Side-chain swaps in a minibinder against mitochondrial rRNA methyltransferase 2

The target is mitochondrial rRNA methyltransferase 2 from Pentapetalae.

Target sequence: MSGAGVPDFFYREAQRLGYVARSAFKLLQIQKQYKLIKPGSSVLDLGCAPGAWLQVACQSLGPLRSGGIVVGMDIKKVKVPPQCDSRVQTIAADVLNFPRQKIRELSPQQLGFSVILSDMCHSVSGITTRDAALSAELGMRALDLAVGQAAISQSPNDDDGGPNESRPGVLRHGGHLVIKLLESEDAQDFARICKPIFNKASWLRPKATRPSSREIYLICQGFR

Starting binder: SLEIMEFTLLKQFAFRQWFVKYLRAMARAHGGSPKAAAMARSFLRRVIQTRRDILEVQRRLAQ

Folding the sequences together gives this model.
């Protein structure tokens, strides 16, 4: 989560509204525009620290009786924010090395999550090409987790994901994927690979994004 | 610096190799999709250039 330094409007507004970070407004805008999270949704939040997206996701599920779940994962231990309810849990783990079967088991009936959010981020160095390269790698790892090798590869003995064992992704068919990227030629190519996998792929640069940031989100709707 | 350049190129190389593998897999899966195959060929040229750039930076670092 970035946003340290001199407080801006979104930082102050987050404090006023009880959000743990200004990044809440990025997901609020995504949700308002795309309505990805509905009552009953199962949401996986990758890179969830410090928990602002957990708050917005829980809020988007509606009243407790409407059901749904939110699972946050981050290498840092994240305390579930006070405004969240019993539908929210967090797991301290390195998502990229955590067994995806165990992630899938956290989803309802082990059928996958209806929405996967990736706000995973590296420490930004200010060297644009380096930062973009690291960002693209995180995006590819998030996509692989969501859709798995079977959705992309049909070749026997294809070794493009590591072990020779086929592993389904953790995103439910019809589900949605949101990935933070840094603008680059590689990010544009990443979007091209997503377009045939999903019914729709759209770019969004949230209003809460700082002017100096190259941050942009790829909104993938309807996993085929 | 040459070290930062090497790190960046290595990360780009890994991503671009993975991307080509995905595009080739999609081309095969969809009965030889011409669009995916053409993209894979075009992107392969970028992978080759990235490898060349890595080798040059590594040569400079070894001097």
């Amino acid at each position: 989560m970035s946003g340290a330094g001199v407080p801006d409007f979104f930082y102050r507004e987050a404090q006023r509204l009880g959000y743990v970070a200004r990044s809440a407004f990025k997901l609020l805008q995504i949700q308002k525009q795309y309505k990805l999270i509905k009552p009953g949704s199962s949401v996986l939040d990758l890179g969830c620290a410090p928990g602002a997206w957990l708050q917005v996701a829980c809020q988007s599920l509606g009243p407790l009786r409407s059901g749904g779940i939110v699972v946050g994962m981050d290498i840092k231990k994240v305390k579930v924010p006070p405004q969240c309810d019993s539908r929210v849990q967090t797991i301290a783990a390195d998502v990229l090395n955590f067994p995806r079967q165990k992630i899938r088991e956290l989803s309802p009936q082990q059928l996958g999550f209806s929405v996967i959010l990736s706000d995973m981020c590296h420490s930004v160095s200010g060297i644009t090409t380096r930062d973009a390269a690291l960002s693209a790698e995180l995006g590819m790892r998030a996509l692989d987790l969501a859709v798995g090798q079977a959705a992309i590869s049909q070749s026997p003995n294809d070794d493009d994901g590591g072990p020779n064992e086929s592993r389904p992704g953790v995103l439910r068919h019809g589900g949605h994927l949101v990935i933070k990227l840094l603008e680059s030629e590689d990010a544009q190519d990443f979007a091209r690979i997503c377009k045939p996998i999903f019914n729709k792929a759209s770019w969004l640069r949230p209003k809460a994004t700082r002017p100096s940031s190259r941050e942009i989100y790829l909104i993938c709707q309807g996993f085929r | 610096s040459l070290e930062i350049m090497e790190f960046t190129l290595l990360k780009q190389f890994a991503f671009r190799q993975w991307f080509v593998k995905y595009l080739r897999a999609m081309a095969r899966a969809h009965g030889g999709s011409p669009k995916a195959a053409a993209m894979a060929r075009s992107f392969l040229r970028r992978v080759i250039q990235t490898r060349r750039d890595i080798l040059e930076v590594q040569r400079r670092l070894a001097q």

All structures and binding effects here are computed, and none has been tested experimentally.

The first design makes the swap Lys11→Gln in the binder's first helix, where the lysine lies against target Leu134 and forms a salt bridge with Glu137. The predicted effect on binding is unfavorable. The variant cannot be placed reliably on the target, so we have no new contacts to inspect, but a neutral amide presumably cannot replace the charge pairing.

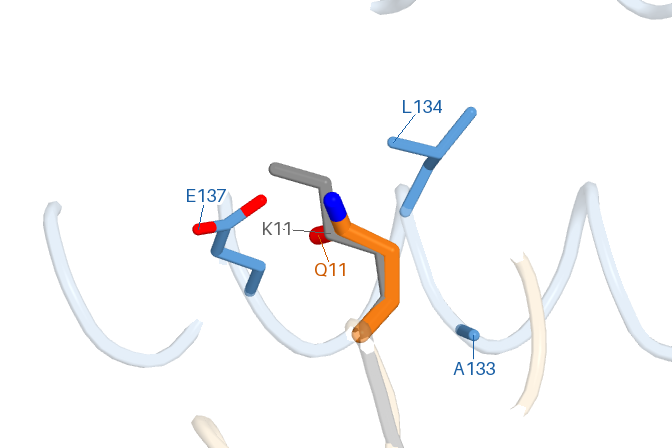
Binder Lys11→Gln overlaid on the earlier pose, with the old side chain gray, the new one orange, and target Ala133, Leu134 and Glu137 blue. The close-ups each come from a single predicted structure, whose polar contacts are dashed; the discussion ignores those that don't recur across predictions.

Lys21→Arg changes a residue farther along that helix with no consistent target contact. The modeled complex is likely about as tight as the starting one. Arginine finds no steady partner either, and Lys21 stays.

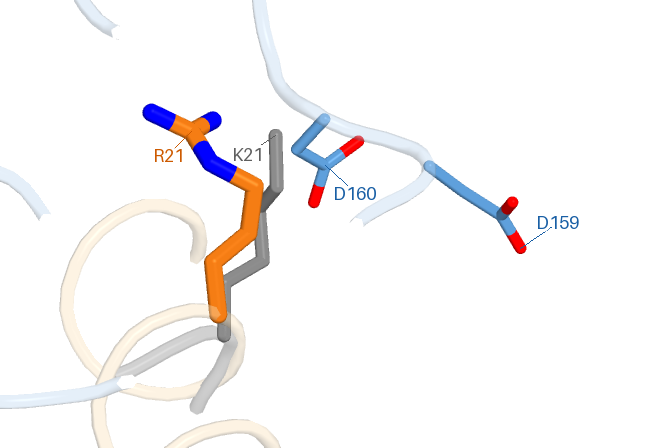
Binder Lys21→Arg, shown with target Asp159 and Asp160.

Phe15→Asp replaces a first-helix ring that rests on target Ala136, Met140, Asp186 and Phe190. The prediction is a loss of affinity. No dependable pose emerges; the likely trouble is that aspartate gives up nonpolar packing while bringing a negative charge toward the target's Asp186.

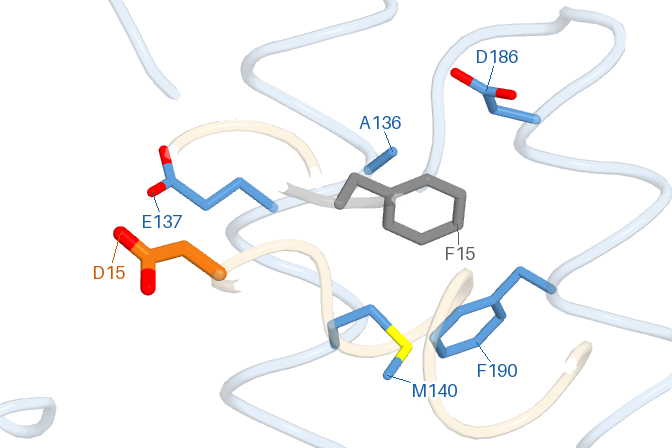
Binder Phe15→Asp overlaid on the earlier pose, with target Ala136, Glu137, Met140, Asp186 and Phe190.

On the binder's second helix, Arg46→Lys alters a residue that is salt-bridged to target Asp189. This swap is predicted to improve binding and gives the best design so far. Lysine pairs with both Glu185 and Asp189 of the target, which may outweigh its closeness to the positive Arg192. Elsewhere, binder Phe15 trades target Phe190 for Ala133 and Glu137, and binder Phe43 picks up target Ile193, so the benefit need not be entirely local.

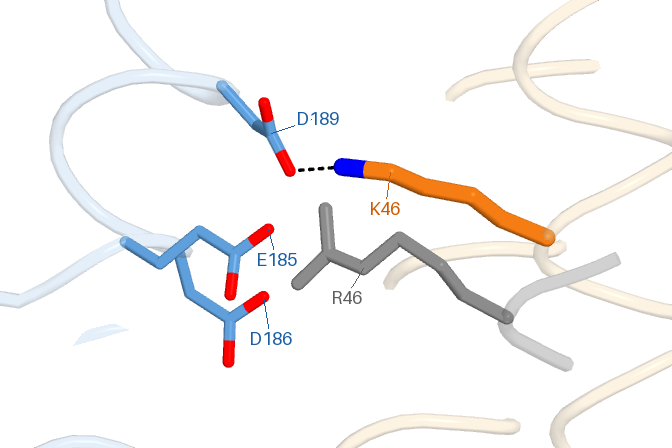
Binder Arg46→Lys, shown with target Glu185, Asp186 and Asp189.

Back on the first helix, Trp18→Lys exchanges a bulky ring that leans on target Met140. The computed verdict is favorable, and Lys18 is carried forward with Lys46. Lysine keeps the Met140 contact and adds a salt bridge to target Asp144, so it seems to suit a spot where a nonpolar surface borders an acid. Binder Phe19 also gains contact with Met140, while binder Ala25 loses target Ile152.

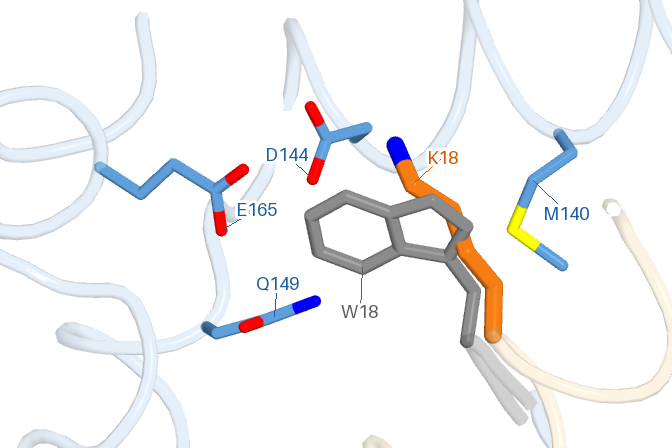
Binder Trp18→Lys, shown with target Met140, Asp144, Gln149 and Glu165.

Thr8→Ile sits earlier in the first helix, where the threonine touches target Thr129 and Arg130. The complex is expected to be about as tight as with the best design so far. Isoleucine touches the same residues, suggesting that either branched side chain serves and the hydroxyl matters little. Thr8 is retained.

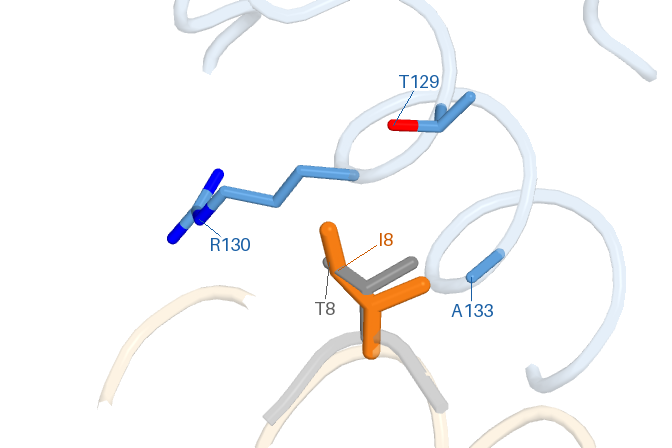
Binder Thr8→Ile, shown with target Thr129, Arg130 and Ala133.

Lys18→Tyr puts a phenol in place of the lysine that spans target Met140 and Asp144. A large loss of affinity is predicted. The model settles on no trustworthy arrangement of the complex, but tyrosine cannot form the salt bridge, which fits the earlier preference for lysine over tryptophan.

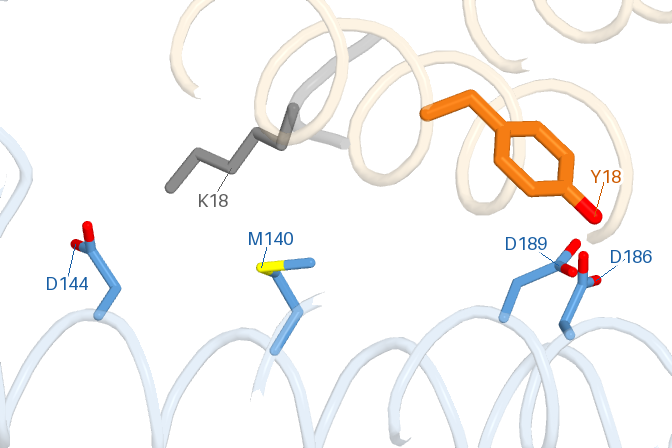
Binder Lys18→Tyr overlaid on the earlier pose, with target Met140, Asp144, Asp186 and Asp189.

Arg16→Met changes the first-helix residue that pairs with target Asp186. Relative to the best design so far, this sharply reduces predicted binding. The variant's placement is uncertain. Since methionine is long and flexible but uncharged, the missing salt bridge is the natural suspect.

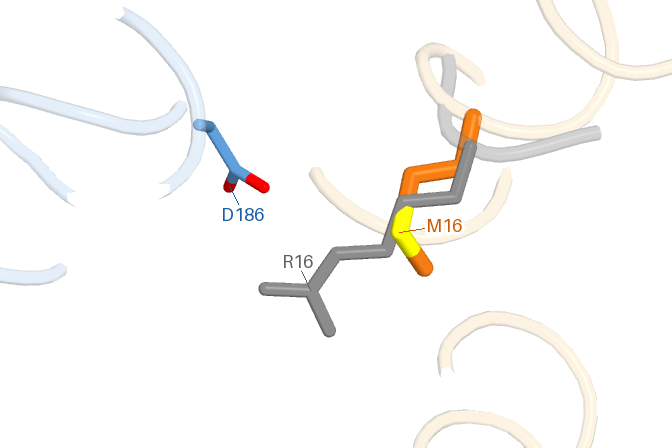
Binder Arg16→Met overlaid on the earlier pose, with target Asp186.

Near the binder's N terminus, Ile4→Pro replaces a side chain that meets Ile127 in a target loop. The modeled verdict on binding is unfavorable. Proline makes no lasting contact with the target, so the cost probably comes from lost hydrophobic packing, perhaps with some disturbance to the start of the helix.

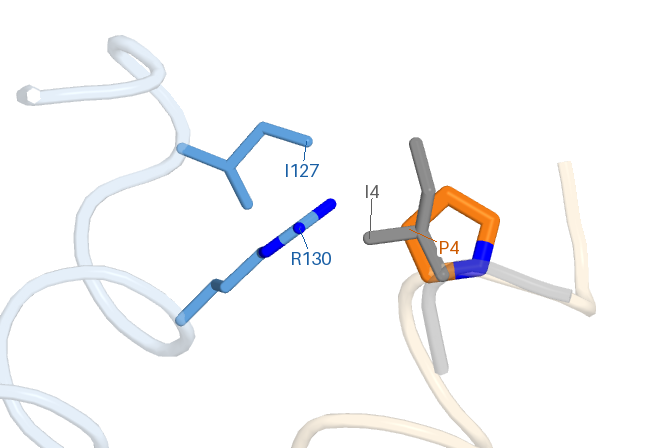
Binder Ile4→Pro, shown with target Ile127 and Arg130.

Ser42→Glu is on the second helix, where the serine has no regular partner on the target. The predicted complex is likely tighter, and Glu42 joins Lys18 and Lys46 in the best design so far. Glutamate forms a salt bridge with target Arg192, and binder Phe43 now lies against that arginine too. The longer, acidic side chain apparently takes advantage of a positive charge on this otherwise acidic stretch of the target.

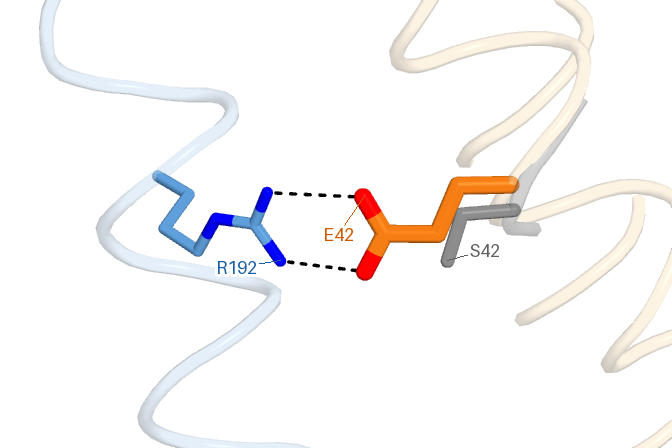
Binder Ser42→Glu, shown with target Arg192.

Lys18→Phe sets a nonpolar ring where the lysine contacts target Met140 and pairs with Asp144. Computed affinity falls steeply. The ring touches both residues but offers the aspartate no countercharge, which is probably the main cost. Other packing goes as well: binder Phe19, Tyr22 and Phe43 lose target Met140, Leu143 and Arg192, respectively.

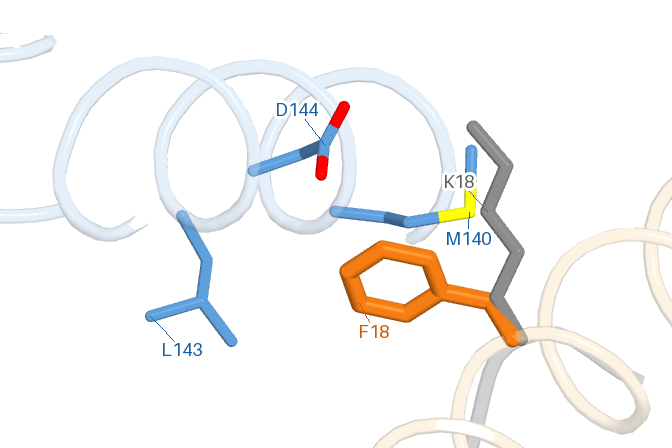
Binder Lys18→Phe, shown with target Met140, Leu143 and Asp144.

Lys11→Asn returns to the lysine that lies on target Leu134 and bridges to Glu137. The swap is predicted to reduce binding greatly. Asparagine only grazes target Ala133, Leu134 and Glu137, and although binder Phe15 gains contact with Glu137, the bridge from binder Lys18 to target Asp144 disappears. Taken with the glutamine result, this suggests that position 11 needs a positive charge with enough reach.

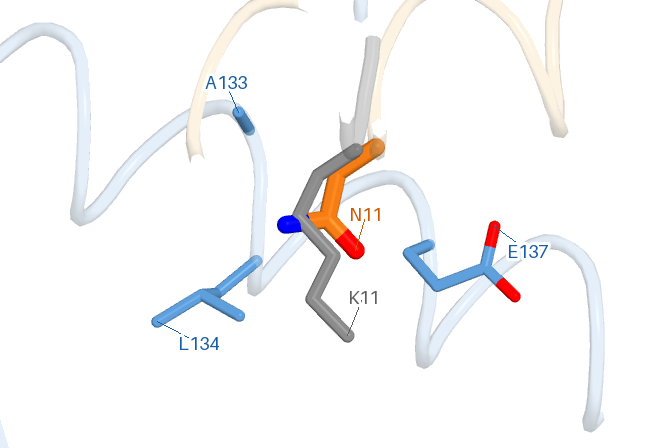
Binder Lys11→Asn, shown with target Ala133, Leu134 and Glu137.

Phe19→Leu changes a first-helix ring seated against target Met140, Asp189, Phe190 and Ile193. The binding prediction is favorable, so Leu19 is carried forward. Leucine touches the same residues. Meanwhile, binder Phe15 trades target Ala133 for Phe190, binder Gln12 loses a hydrogen bond to target Asp186, and binder Glu42 comes near the like-charged target Asp189. These contacts do not clearly explain the gain, though leucine may simply fit the space more comfortably.

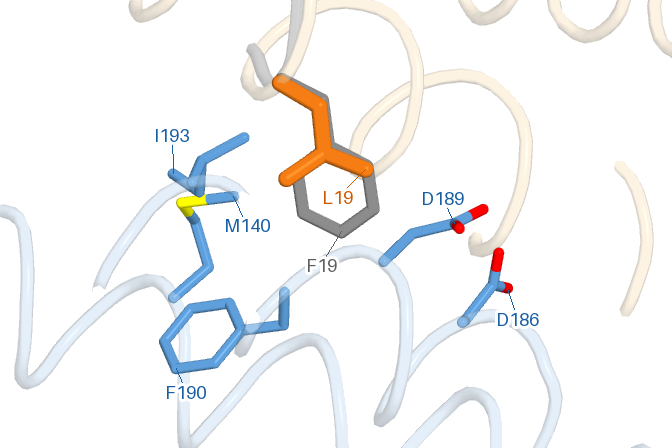
Binder Phe19→Leu, shown with target Met140, Asp186, Asp189, Phe190 and Ile193.

Leu19→Val shortens the side chain on that same patch of target Met140, Asp189, Phe190 and Ile193. The modeled complex is likely no tighter or looser than with the best design so far, and Leu19 stays. Valine reaches only Ile193, but other shifts may compensate. Binder Tyr22 gives up target Val147 for a hydrogen bond to the Gly148 backbone, binder Ala25 meets target Gln149, and binder Glu42 and Lys46 no longer sit close to like charges.

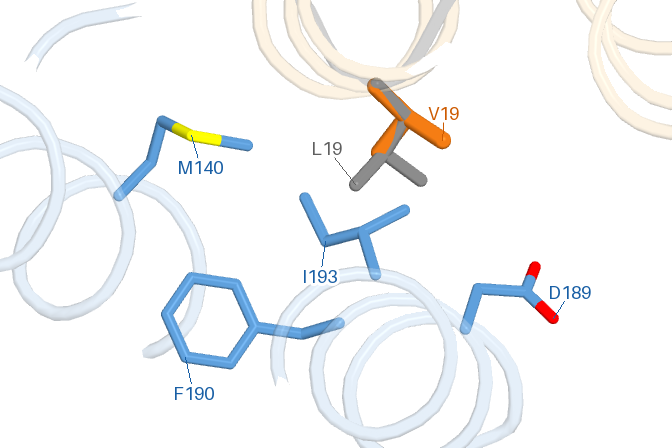
Binder Leu19→Val, shown with target Met140, Asp189, Phe190 and Ile193.

Lys18→Arg puts another basic residue where the lysine engages target Met140 and Asp144. Essentially no change in affinity is predicted, and Lys18 is kept. Arginine preserves both the packing and the salt bridge, supporting the idea that a positive charge on a long, flexible stem is what counts here.

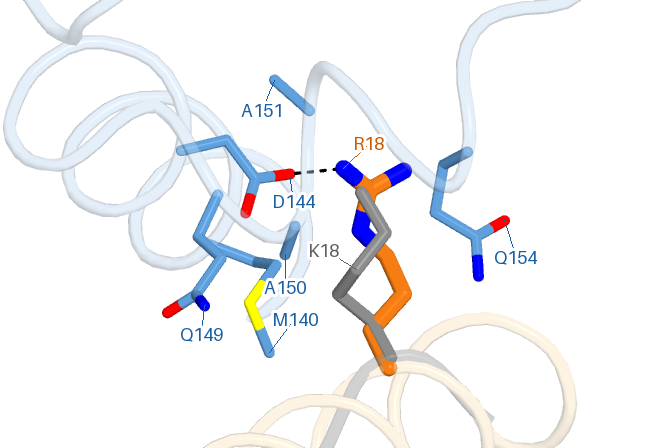
Binder Lys18→Arg, shown with target Met140, Asp144, Gln149 and Gln154.

The best design overall carries Trp18→Lys/Phe19→Leu/Ser42→Glu/Arg46→Lys. It is predicted to bind far better than the starting binder, and its interface is modeled with confidence.

Final binder: SLEIMEFTLLKQFAFRQKLVKYLRAMARAHGGSPKAAAMAREFLRKVIQTRRDILEVQRRLAQ

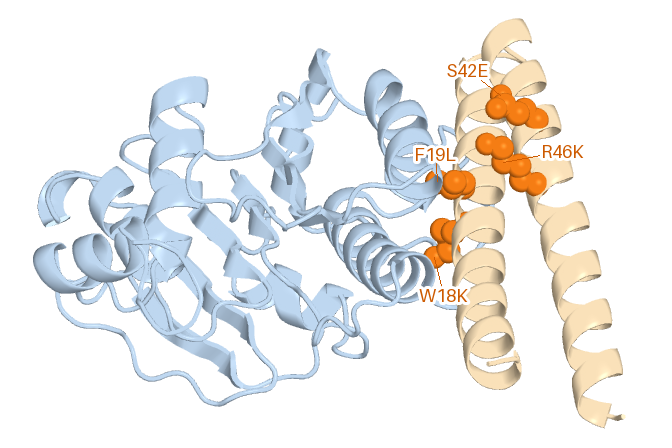
The whole final complex, with the target pale blue, the binder pale orange, and side chains that differ from the start as orange spheres.

For this target, the predictions favor a nonpolar center flanked by complementary charges. Binder Phe15 and Leu19 cover the target surface around Met140 and Phe190. Position 15 does better with its ring than with an acid, while position 19 prefers leucine to phenylalanine, with valine about as good as leucine. Binder Tyr22, Met26 and Phe43 extend the packing around target Ile193, though no swap tests them.

Around that center, the models favor long, positive side chains at binder positions 11, 16 and 18, facing target Glu137, Asp186 and Asp144, respectively. Lysine and arginine serve about equally at 18, whereas lysine is preferred at 46, opposite target Glu185 and Asp189. Position 42 benefits from a glutamate that can reach target Arg192, and the swaps tried at 8 and 21 make little difference. The predictions argue against neutral amides at 11, aspartate at 15, methionine at 16, aromatic rings at 18, and proline in place of the binder's Ile4.